The target was a TetR family transcriptional regulator from Pseudomonadota: MTTSSARSKASTPSKHPSSTGGAVQSEKARLVLAGARTVFLANGFSAATTDMIQQAAGVSKSTVYSHYPNKEALFVAVVEAECERFLRAVRKPKFPEERLADILNAMALAYLEIVLSRDGLALYRMIAAEAPRFPELGRRFYLAGPAAINNIVAETLEVASSKGELDLGSIGLDSAASLFVNMVRGEAQMQCVMHPDAPASAAQRDRWAKDAVTTFLRAFQKNS

The starting binder was a nanobody of 123 residues, numbered sequentially rather than by an antibody scheme: QVQLVETGGGLVQAGGSLRLSCAASGSTSGLRAMGWFRQAPGKEREFVATILVALESTYYADSVKGRFTISRDNGKNMVYLQMHSLKPEDTAIYYCAAGLRARPGDIDAYDYWGQGTQVTVSS

Backbone model:
Amino acid sequence: MTTSSARSKASTPSKHPSSTGGAVQSEKARLVLAGARTVFLANGFSAATTDMIQQAAGVSKSTVYSHYPNKEALFVAVVEAECERFLRAVRKPKFPEERLADILNAMALAYLEIVLSRDGLALYRMIAAEAPRFPELGRRFYLAGPAAINNIVAETLEVASSKGELDLGSIGLDSAASLFVNMVRGEAQMQCVMHPDAPASAAQRDRWAKDAVTTFLRAFQKNS
Amino acid sequence: QVQLVETGGGLVQAGGSLRLSCAASGSTSGLRAMGWFRQAPGKEREFVATILVALESTYYADSVKGRFTISRDNGKNMVYLQMHSLKPEDTAIYYCAAGLRARPGDIDAYDYWGQGTQVTVSS
């Protein structure tokens, strides 16, 4: 990453650890996504317009279109940004002797942090309401969010299986990953979606994660 | 479906450094692992390093730990092997490999292979 400046025609150098011309475009893309998230969560997908997003982001209309050709692409990018938050939370150096149970528990908590957040719950409510009218949007939401999360979990499970720590049997990798994610989210999301003014406590989130991990390992962990 | 092209091989003196690059093209969306294997004359192809696609966890053969570093670019189409403190026993053809399974070090889990690039380390 570099900071650069075109100031010799109009500007000059870049800074570090910040960035250059690429960093300026990344910052504008970040502002556009933040604006898009605000507009979608306040208005829903159908009522949202790129003009509203441009205004919320504080950038030019051409800046929005240079990054995203339409509001569907913006919506998918908002969902992908949530998946990236999960990925950053679980991309941590592994220590020798870290137990599989601890790895899965950290993943479960990272996932609950996203799906039980105010924005996560609002996003879920919004897409659940709009998917029957916009089935292609529902499909793209699923691929960009839930399926991407399942794939990240699947990678973790496959490494554990290759080390002899899991036997996934006839269930298979993709089904096992989906089951894990659903066991973590299921009751937690149902309660929080249905009771928007009663957010889950840290202790409750800990219990949901622990119960899901314990159950999953009872089913698939190889006993030594 | 997936094509892998290696570059960066060559001749280097012992203690020197090289950086290998692998460009991946085609239907790359299903890949879970990308890595490097090597084959010295008269020997079996052996594992060198792997990076997992989603988590970017890295795995190394014991013989190269601390000397070699595998990485991916932001576009995810390039994989690099930075080699330092090279020894004559590192002389081999280095192959980029990619697979649909996250099984580091398991040669049978890699579905796609490059043509290889020669690395020669002189004493």
């Amino acid at each position: 990453m570099t900071t650069s400046s075109a100031r010799s025609k109009a500007s000059t150098p870049s800074k570090h650890p910040s960035s250059t011309g690429g960093a300026v475009q990344s910052e504008k893309a970040r502002l556009v996504l933040a604006g898009a998230r605000t507009v979608f969560l306040a208005n829903g997908f159908s009522a949202a317009t790129t003009d509203m997003i441009q205004q919320a982001a504080g950038v030019s209309k051409s800046t929005v279109y240079s990054h995203y050709p339409n509001k569907e692409a913006l919506f998918v990018a908002v969902v992908e940004a949530e998946c990236e938050r999960f990925l950053r939370a679980v991309r941590k150096p592994k220590f020798p002797e870290e137990r599989l149970a601890d790895i899965l528990n950290a993943m479960a908590l990272a996932y609950l942090e996203i799906v039980l957040s105010r924005d996560g719950l609002a996003l879920y409510r919004m897409i659940a309401a709009e998917a029957p009218r916009f089935p292609e949007l529902g499909r793209r939401f699923y691929l960009a969010g839930p399926a991407a999360i399942n794939n990240i979990v699947a990678e973790t499970l496959e490494v554990a299986s290759s080390k002899g720590e899991l036997d996934l049997g006839s269930i298979g990798l993709d089904s096992a990953a989906s089951l894990f994610v659903n066991m973590v989210r299921g009751e937690a999301q149902m309660q929080c979606v249905m009771h928007p003014d009663a957010p889950a406590s840290a202790a409750q989130r800990d219990r949901w994660a622990k119960d899901a991990v314990t159950t999953f390992l009872r089913a698939f962990q190889k006993n030594s | 479906q997936v094509q892998l092209v290696e570059t960066g091989g060559g001749l280097v003196q012992a203690g020197g450094s090289l950086r290998l690059s692998c460009a991946a093209s085609g239907s790359t969306s299903g890949l879970r692992a990308m890595g490097w294997f090597r084959q010295a004359p008269g020997k079996e192809r052996e594992f060198v390093a792997t990076i997992l696609v989603a988590l970017e966890s890295t795995y190394y053969a014991d013989s190269v730990k601390g000397r070699f570093t595998i990485s991916r670019d932001n576009g995810k189409n390039m994989v690099y092997l930075q080699m330092h403190s090279l020894k004559p026993e590192d002389t081999a053809i280095y192959y980029c490999a990619a697979g649909l399974r996250a099984r580091p070090g398991d040669i049978d889990a890699y579905d796609y292979w490059g043509q290889g690039t020669q690395v020669t380390v002189s004493s």

The site was a helical surface of the target where hydrophobic Val90 and Ile152 lay among charged residues, including Arg91, Glu155, Glu158 and Asp174. The nanobody met it mainly through CDR2, with CDR1 and CDR3 alongside. All structures and binding effects described here were computed, and none was measured.

The first mutant was R32V+R103Y. The binder's Arg32, in CDR1, had a hydrogen bond to target Asn151 and salt bridges to Glu158 and Asp174, while Arg103, in CDR3, rested against target Ser162. With these substitutions installed, the nanobody was predicted to be a far inferior binder. It could not be placed reliably on the target. Losing a positive charge beside acidic residues was a plausible cause, although the two changes could not be separated.

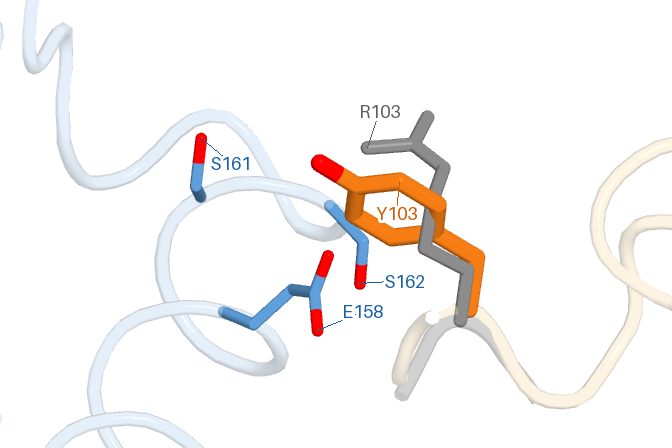
R103Y is overlaid on the starting pose near target Glu158, Ser161 and Ser162, with the old side chain gray, the new one orange and target residues blue. Dashes in these pictures mark polar contacts in a single prediction; only those that persist from model to model count as bonds in the text.

L55F+S57A altered CDR2, where Leu55 packed against target Val90, Ile152 and Glu155 and made a backbone hydrogen bond to Glu155. Binder Ser57 only grazed target Lys94. Our model suggested that the pair severely hindered recognition of the target. No dependable binding geometry emerged, perhaps because a rigid phenyl ring did not fit the space that leucine had occupied.

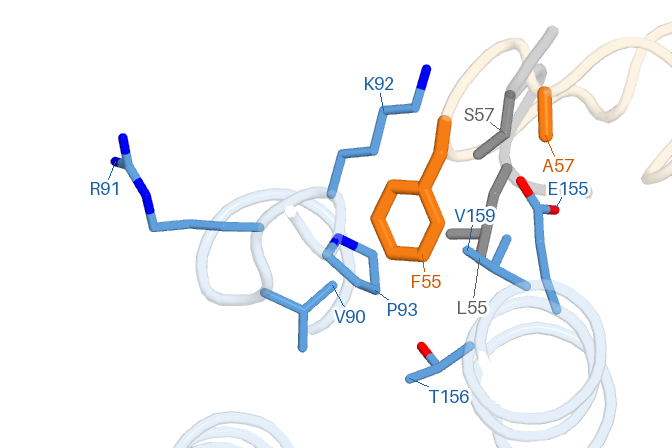
L55F+S57A is shown with nearby target residues, including Val90, Arg91, Glu155 and Thr156.

R32S+L52T replaced the binder's salt-bridging Arg32 together with Leu52, a CDR2 residue lying against target Glu155. In the event of this double substitution, affinity was expected to fall steeply. The bound arrangement was uncertain, but both replacements were short and polar and probably could not reach their predecessors' partners.

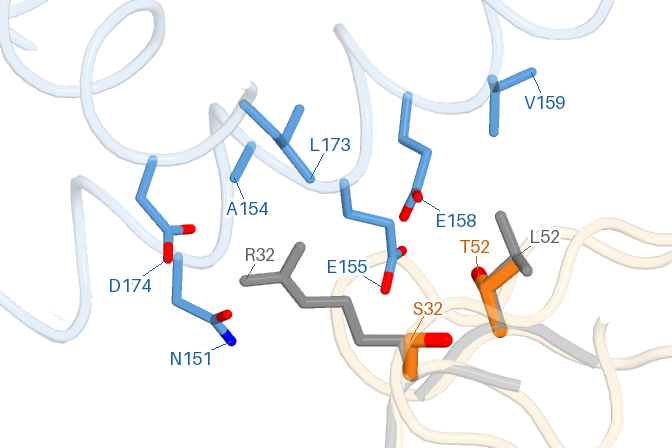
R32S+L52T is overlaid on the starting pose beside target Asn151, Glu155, Glu158 and Asp174.

R32L+L55P changed both the CDR1 arginine facing the target's acidic patch and the CDR2 leucine facing its Val90 and Ile152. In our computational screen, the combination was predicted to weaken binding greatly. It yielded no convincing complex. Leucine cannot form salt bridges, and proline restricts the backbone and lacks an amide hydrogen, so either could have been responsible.

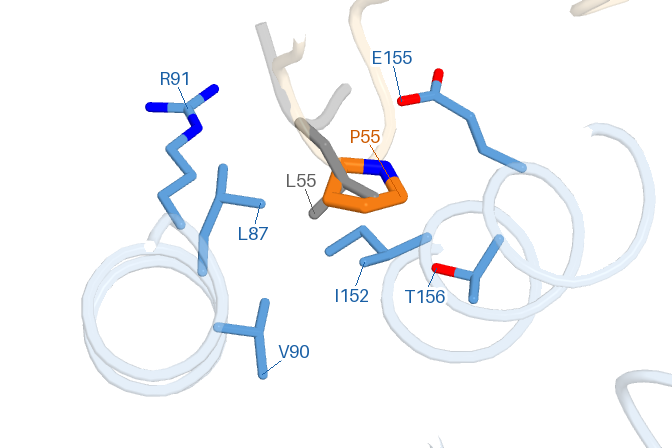
L55P is overlaid on the starting pose among target Leu87, Val90, Ile152 and Glu155.

A54L enlarged a CDR2 alanine that touched target Ile152 and made backbone hydrogen bonds to Arg91 and Glu155. Should it be adopted, the calculations indicated, the target would be held more tightly, and this mutant became the current lead. Leu54 kept the backbone bonds and extended its packing to target Asn151 and Glu155, so fuller burial was the likely benefit. The pose also shifted, bringing binder Leu55 against target Thr156 and ending a close approach of like charges between framework Lys76 and target Arg91. Binder Arg32 gave up its bonds to target Asn151 and Asp174.

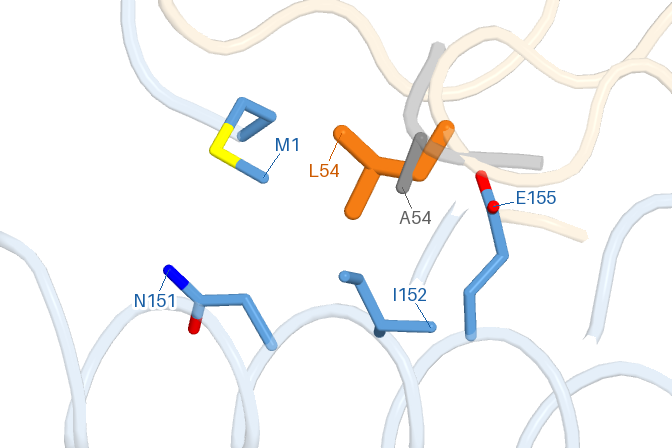
A54L is shown with target Met1, Asn151, Ile152 and Glu155.

Y59W, made on the A54L background, exchanged a CDR2 tyrosine that leaned on target Val159. With tryptophan installed, the design was modelled as an inferior binder. The larger ring still met Val159 in a shifted pose, and the contacts did not explain the loss.

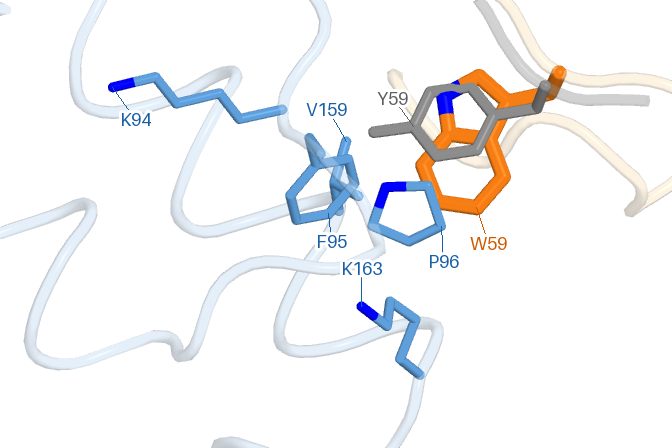
Y59W is shown with target Lys94, Phe95, Pro96, Val159 and Lys163.

L54S+R103S shortened binder Leu54, which covered target Asn151, Ile152 and Glu155, and binder Arg103, which now lay along target Glu158 and Ser162. Our model suggested that recognition suffered badly. Ser54 retained the backbone bonds but none of the packing, and Ser103 only brushed Ser162. Binder Arg32 regained bonds to target Asn151 and Glu158 as the pose moved, which apparently could not make up for the lost packing.

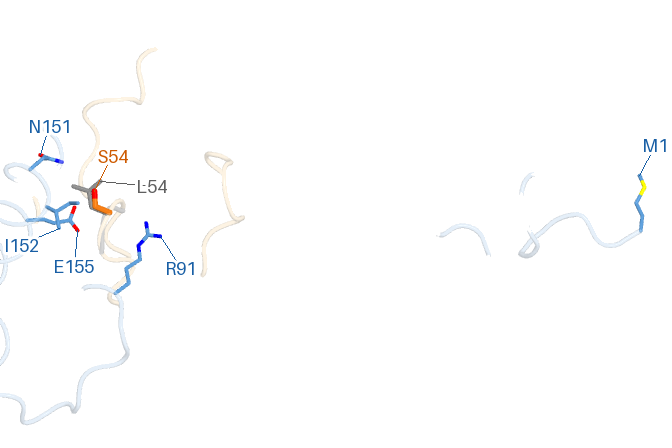
L54S is shown with target Met1, Arg91, Asn151, Ile152 and Glu155.

Next came R32S+L55T. In the current lead, Arg32 only skimmed target Asn151 and Glu155, whereas Leu55 sat against target Val90, Ile152, Glu155 and Thr156. After this exchange, predicted affinity stayed about level, and the lead was retained. The mutant adopted a different pose, in which its Ser32 had no lasting contact and its Thr55 made a hydrogen bond to target Asp102. The result therefore said little about whether threonine suited the original site.

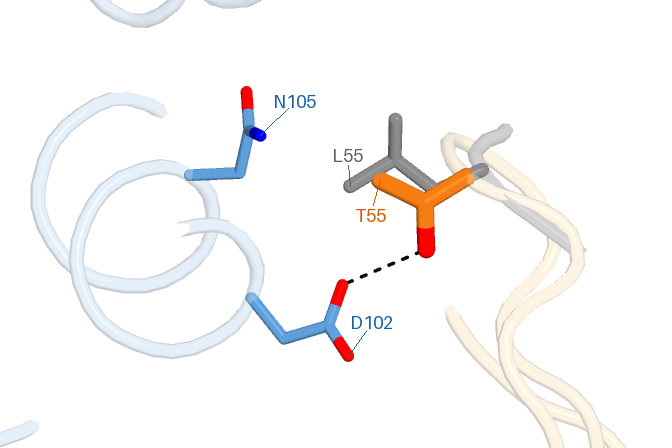
L55T is shown near target Asp102 and Asn105, with the old binder overlaid on the new pose.

L55D, on its own, put a carboxylate in place of the same binder leucine, next to target Val90, Ile152 and Glu155. Our screen predicted that it weakened binding drastically. No trustworthy pose was found. Aspartate would probably be costly to strip of water against hydrophobic side chains, and Glu155 might also repel it.

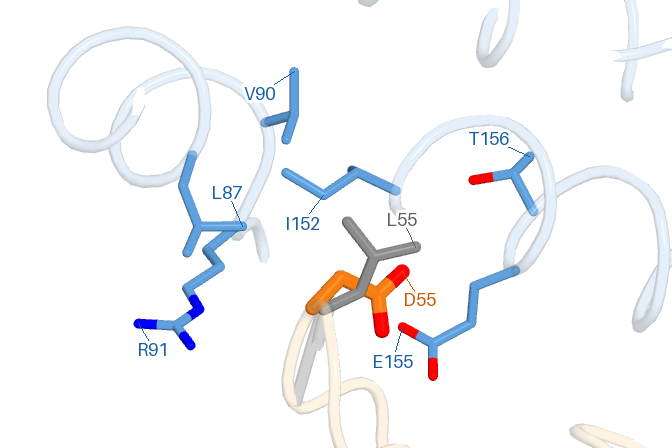
L55D is overlaid on the lead's pose among target Val90, Ile152, Glu155 and Thr156.

L54A+E56Q reverted the binder leucine that spanned target Asn151, Ile152 and Glu155, and neutralized CDR2 Glu56, which packed against target Arg91 and formed a salt bridge with it. Were the pair adopted, the target was expected to be held far more weakly. Ala54 kept its backbone bonds but packed only against Ile152, while Gln56 touched Arg91 without the salt bridge. In the shifted pose, binder Leu55 left target Thr156 and binder Arg32 paired with target Glu158. Reduced packing and the missing charge may both have contributed.

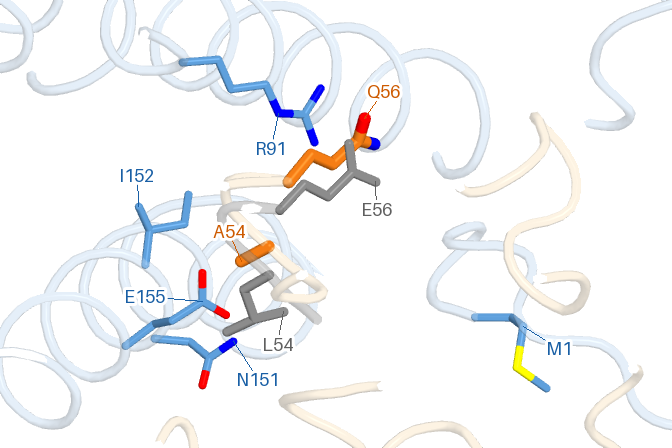
L54A+E56Q is shown with target Met1, Arg91, Asn151, Ile152 and Glu155.

L55Y+R103K changed the binder leucine on the target's Val90 and Ile152, along with the binder arginine on its Glu158 and Ser162. With both installed, the nanobody was computed to be a much poorer binder. Its placement was unresolved. Since lysine preserved the charge, suspicion fell on the bulky tyrosine, echoing the earlier phenylalanine, though neither ring was tested alone.

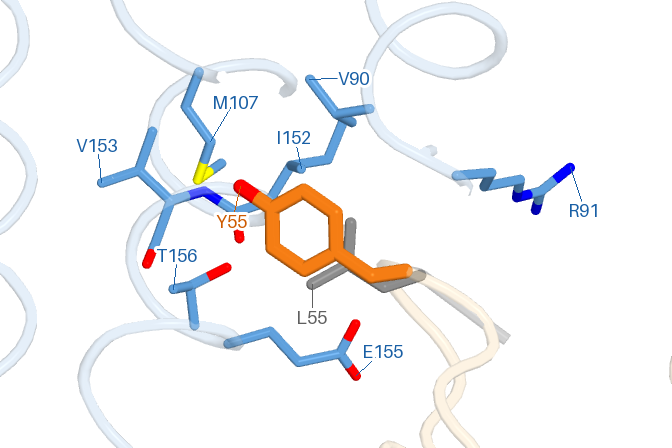
L55Y is overlaid on the lead's pose near target Val90, Met107, Ile152 and Glu155.

M34I+A109G involved Met34 in CDR1 and Ala109 in CDR3, neither of which touched the target consistently. Our model suggested that the pair enhanced recognition, and both joined A54L in the current lead. The new residues made no steady contact either, but the pose shifted. Binder Arg32 recovered its bonds to target Asn151 and Asp174 and reached Leu173. Meanwhile, binder Leu55 lost its packing with target Val90 and Ile152, as did binder Glu56 with target Arg91. An indirect effect on loop shape was possible, but this mixed exchange of contacts gave no clear explanation.

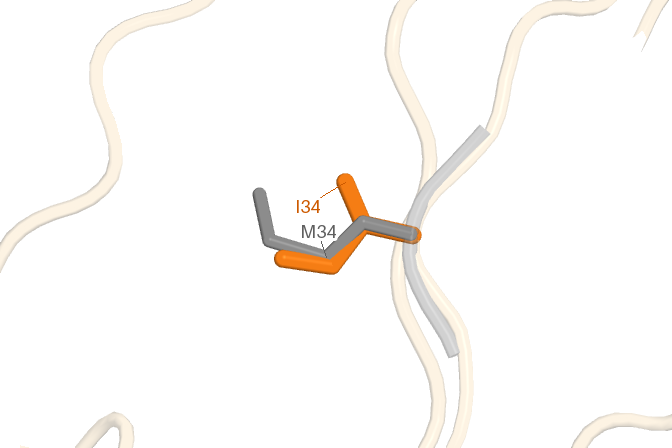
M34I is shown with the old binder overlaid on the new pose and no target residue near enough to draw.

L52H replaced a CDR2 leucine that by then lay against target Glu155 and Glu158. In the event of this substitution, affinity was predicted to drop sharply. The mutant had no well-defined pose. Leucine had probably been packing on the glutamates' carbon stems, a role that a flat, polar imidazole might fill poorly.

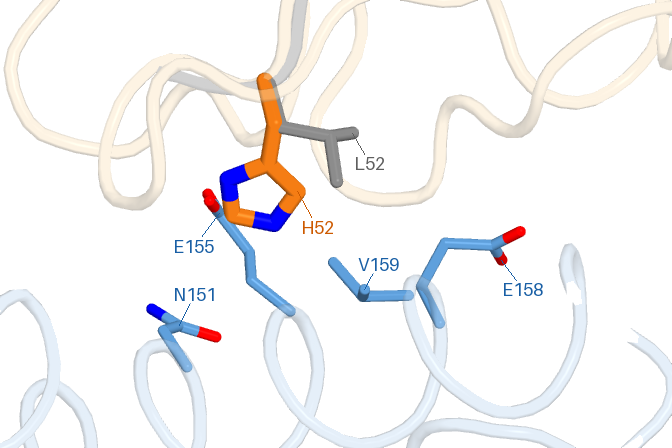
L52H is overlaid on the lead's pose beside target Asn151, Glu155, Glu158 and Val159.

P104H removed a CDR3 proline that rested on target Glu158. In our screen, it was predicted to weaken binding severely. No reliable complex was obtained. Proline may have supplied both a compact contact and a restraint on the loop, which histidine could not reproduce.

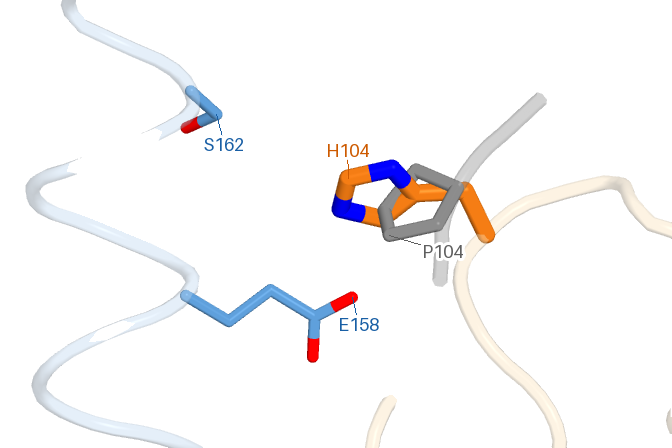
P104H is shown with target Glu158 and Ser162.

L54I moved the branch point of binder Leu54, which now contacted target Leu87, Asn151, Ile152 and Glu155. Should it be adopted, the model indicated, the target would be held about equally tightly, so the lead kept leucine. Ile54 had the same packing partners and backbone bonds, consistent with size mattering more than branching here. A shift in pose also gave binder Arg103 a hydrogen bond to target Ser161.

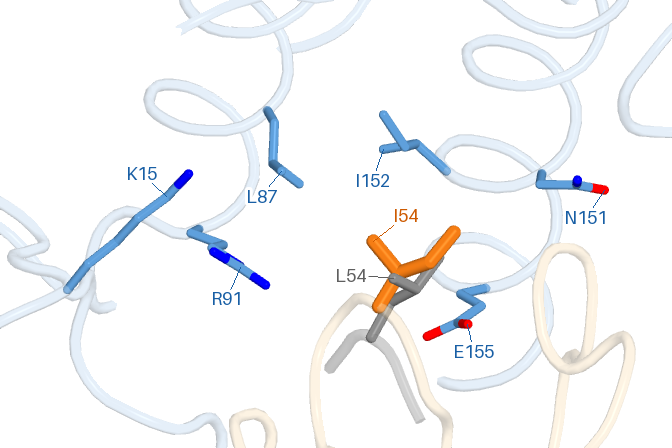
L54I is shown with target Leu87, Arg91, Asn151, Ile152 and Glu155.

L54Y+A102L placed a ring at binder position 54, facing that same target surface, and enlarged CDR3 Ala102, which had no persistent contact in the lead. With these installed, the nanobody was predicted to be a superior binder and became the current lead. Tyr54 kept leucine's contacts and added target Ala148, while binder Leu102 settled against target Ala154, Glu155, Glu158 and Leu173. As the pose adjusted, binder Leu55 returned to target Val90 and Ile152, and binder Leu52 left target Glu158. Binder Arg32 traded its hydrogen bond to target Asn151 for packing and withdrew from Leu173. Broader burial probably explained the gain, but neither substitution could be credited alone.

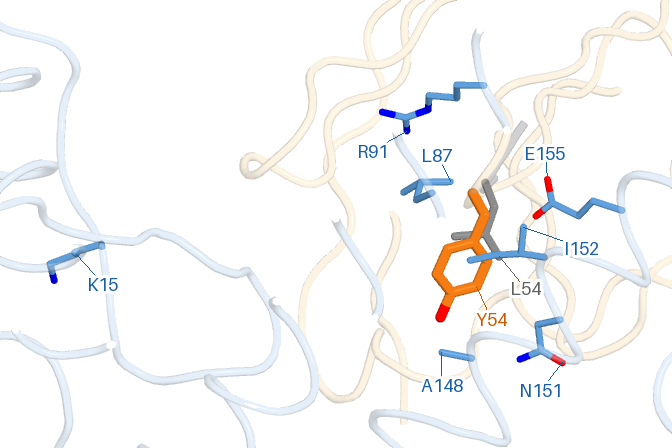
L54Y is shown with target Leu87, Ala148, Asn151, Ile152 and Glu155.

The best design overall carried M34I+A54Y+A102L+A109G, had a confidently modelled interface and was predicted to bind far better than the starting nanobody: QVQLVETGGGLVQAGGSLRLSCAASGSTSGLRAIGWFRQAPGKEREFVATILVYLESTYYADSVKGRFTISRDNGKNMVYLQMHSLKPEDTAIYYCAAGLRLRPGDIDGYDYWGQGTQVTVSS

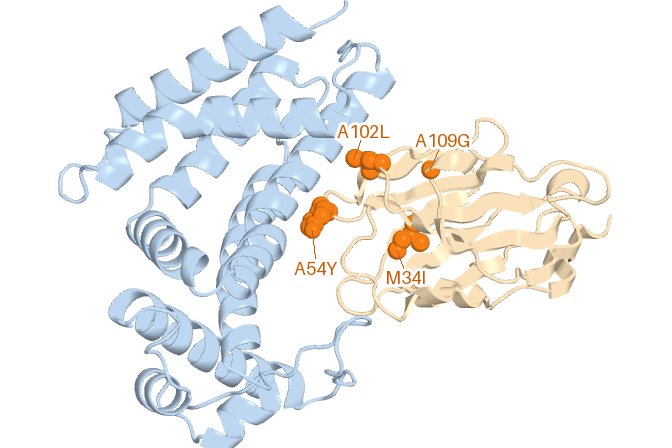
The final complex is shown with the target pale blue, the binder pale orange and the side chains that differ from the start as orange spheres.

Taken together, the predictions favored a binder whose CDR2 made backbone hydrogen bonds to target Arg91 and Glu155 and surrounded them with nonpolar packing. Binder position 54 suited a large side chain, either leucine, isoleucine or, in company with Leu102 in CDR3, tyrosine. They also favored keeping leucine at binder positions 52 and 55, proline at 104 and probably glutamate at 56, opposite target Arg91. Binder Arg32 complemented target Asp174, although its contacts varied and it was never changed alone, and the binder's Ile34 and Gly109 helped as a pair without steady contact. The clearest things to avoid in the binder were aspartate at 55, histidine at 52 or 104, and tryptophan at 59. Paired substitutions also argued, less firmly, against aromatic residues or proline at 55 and against shrinking residue 54.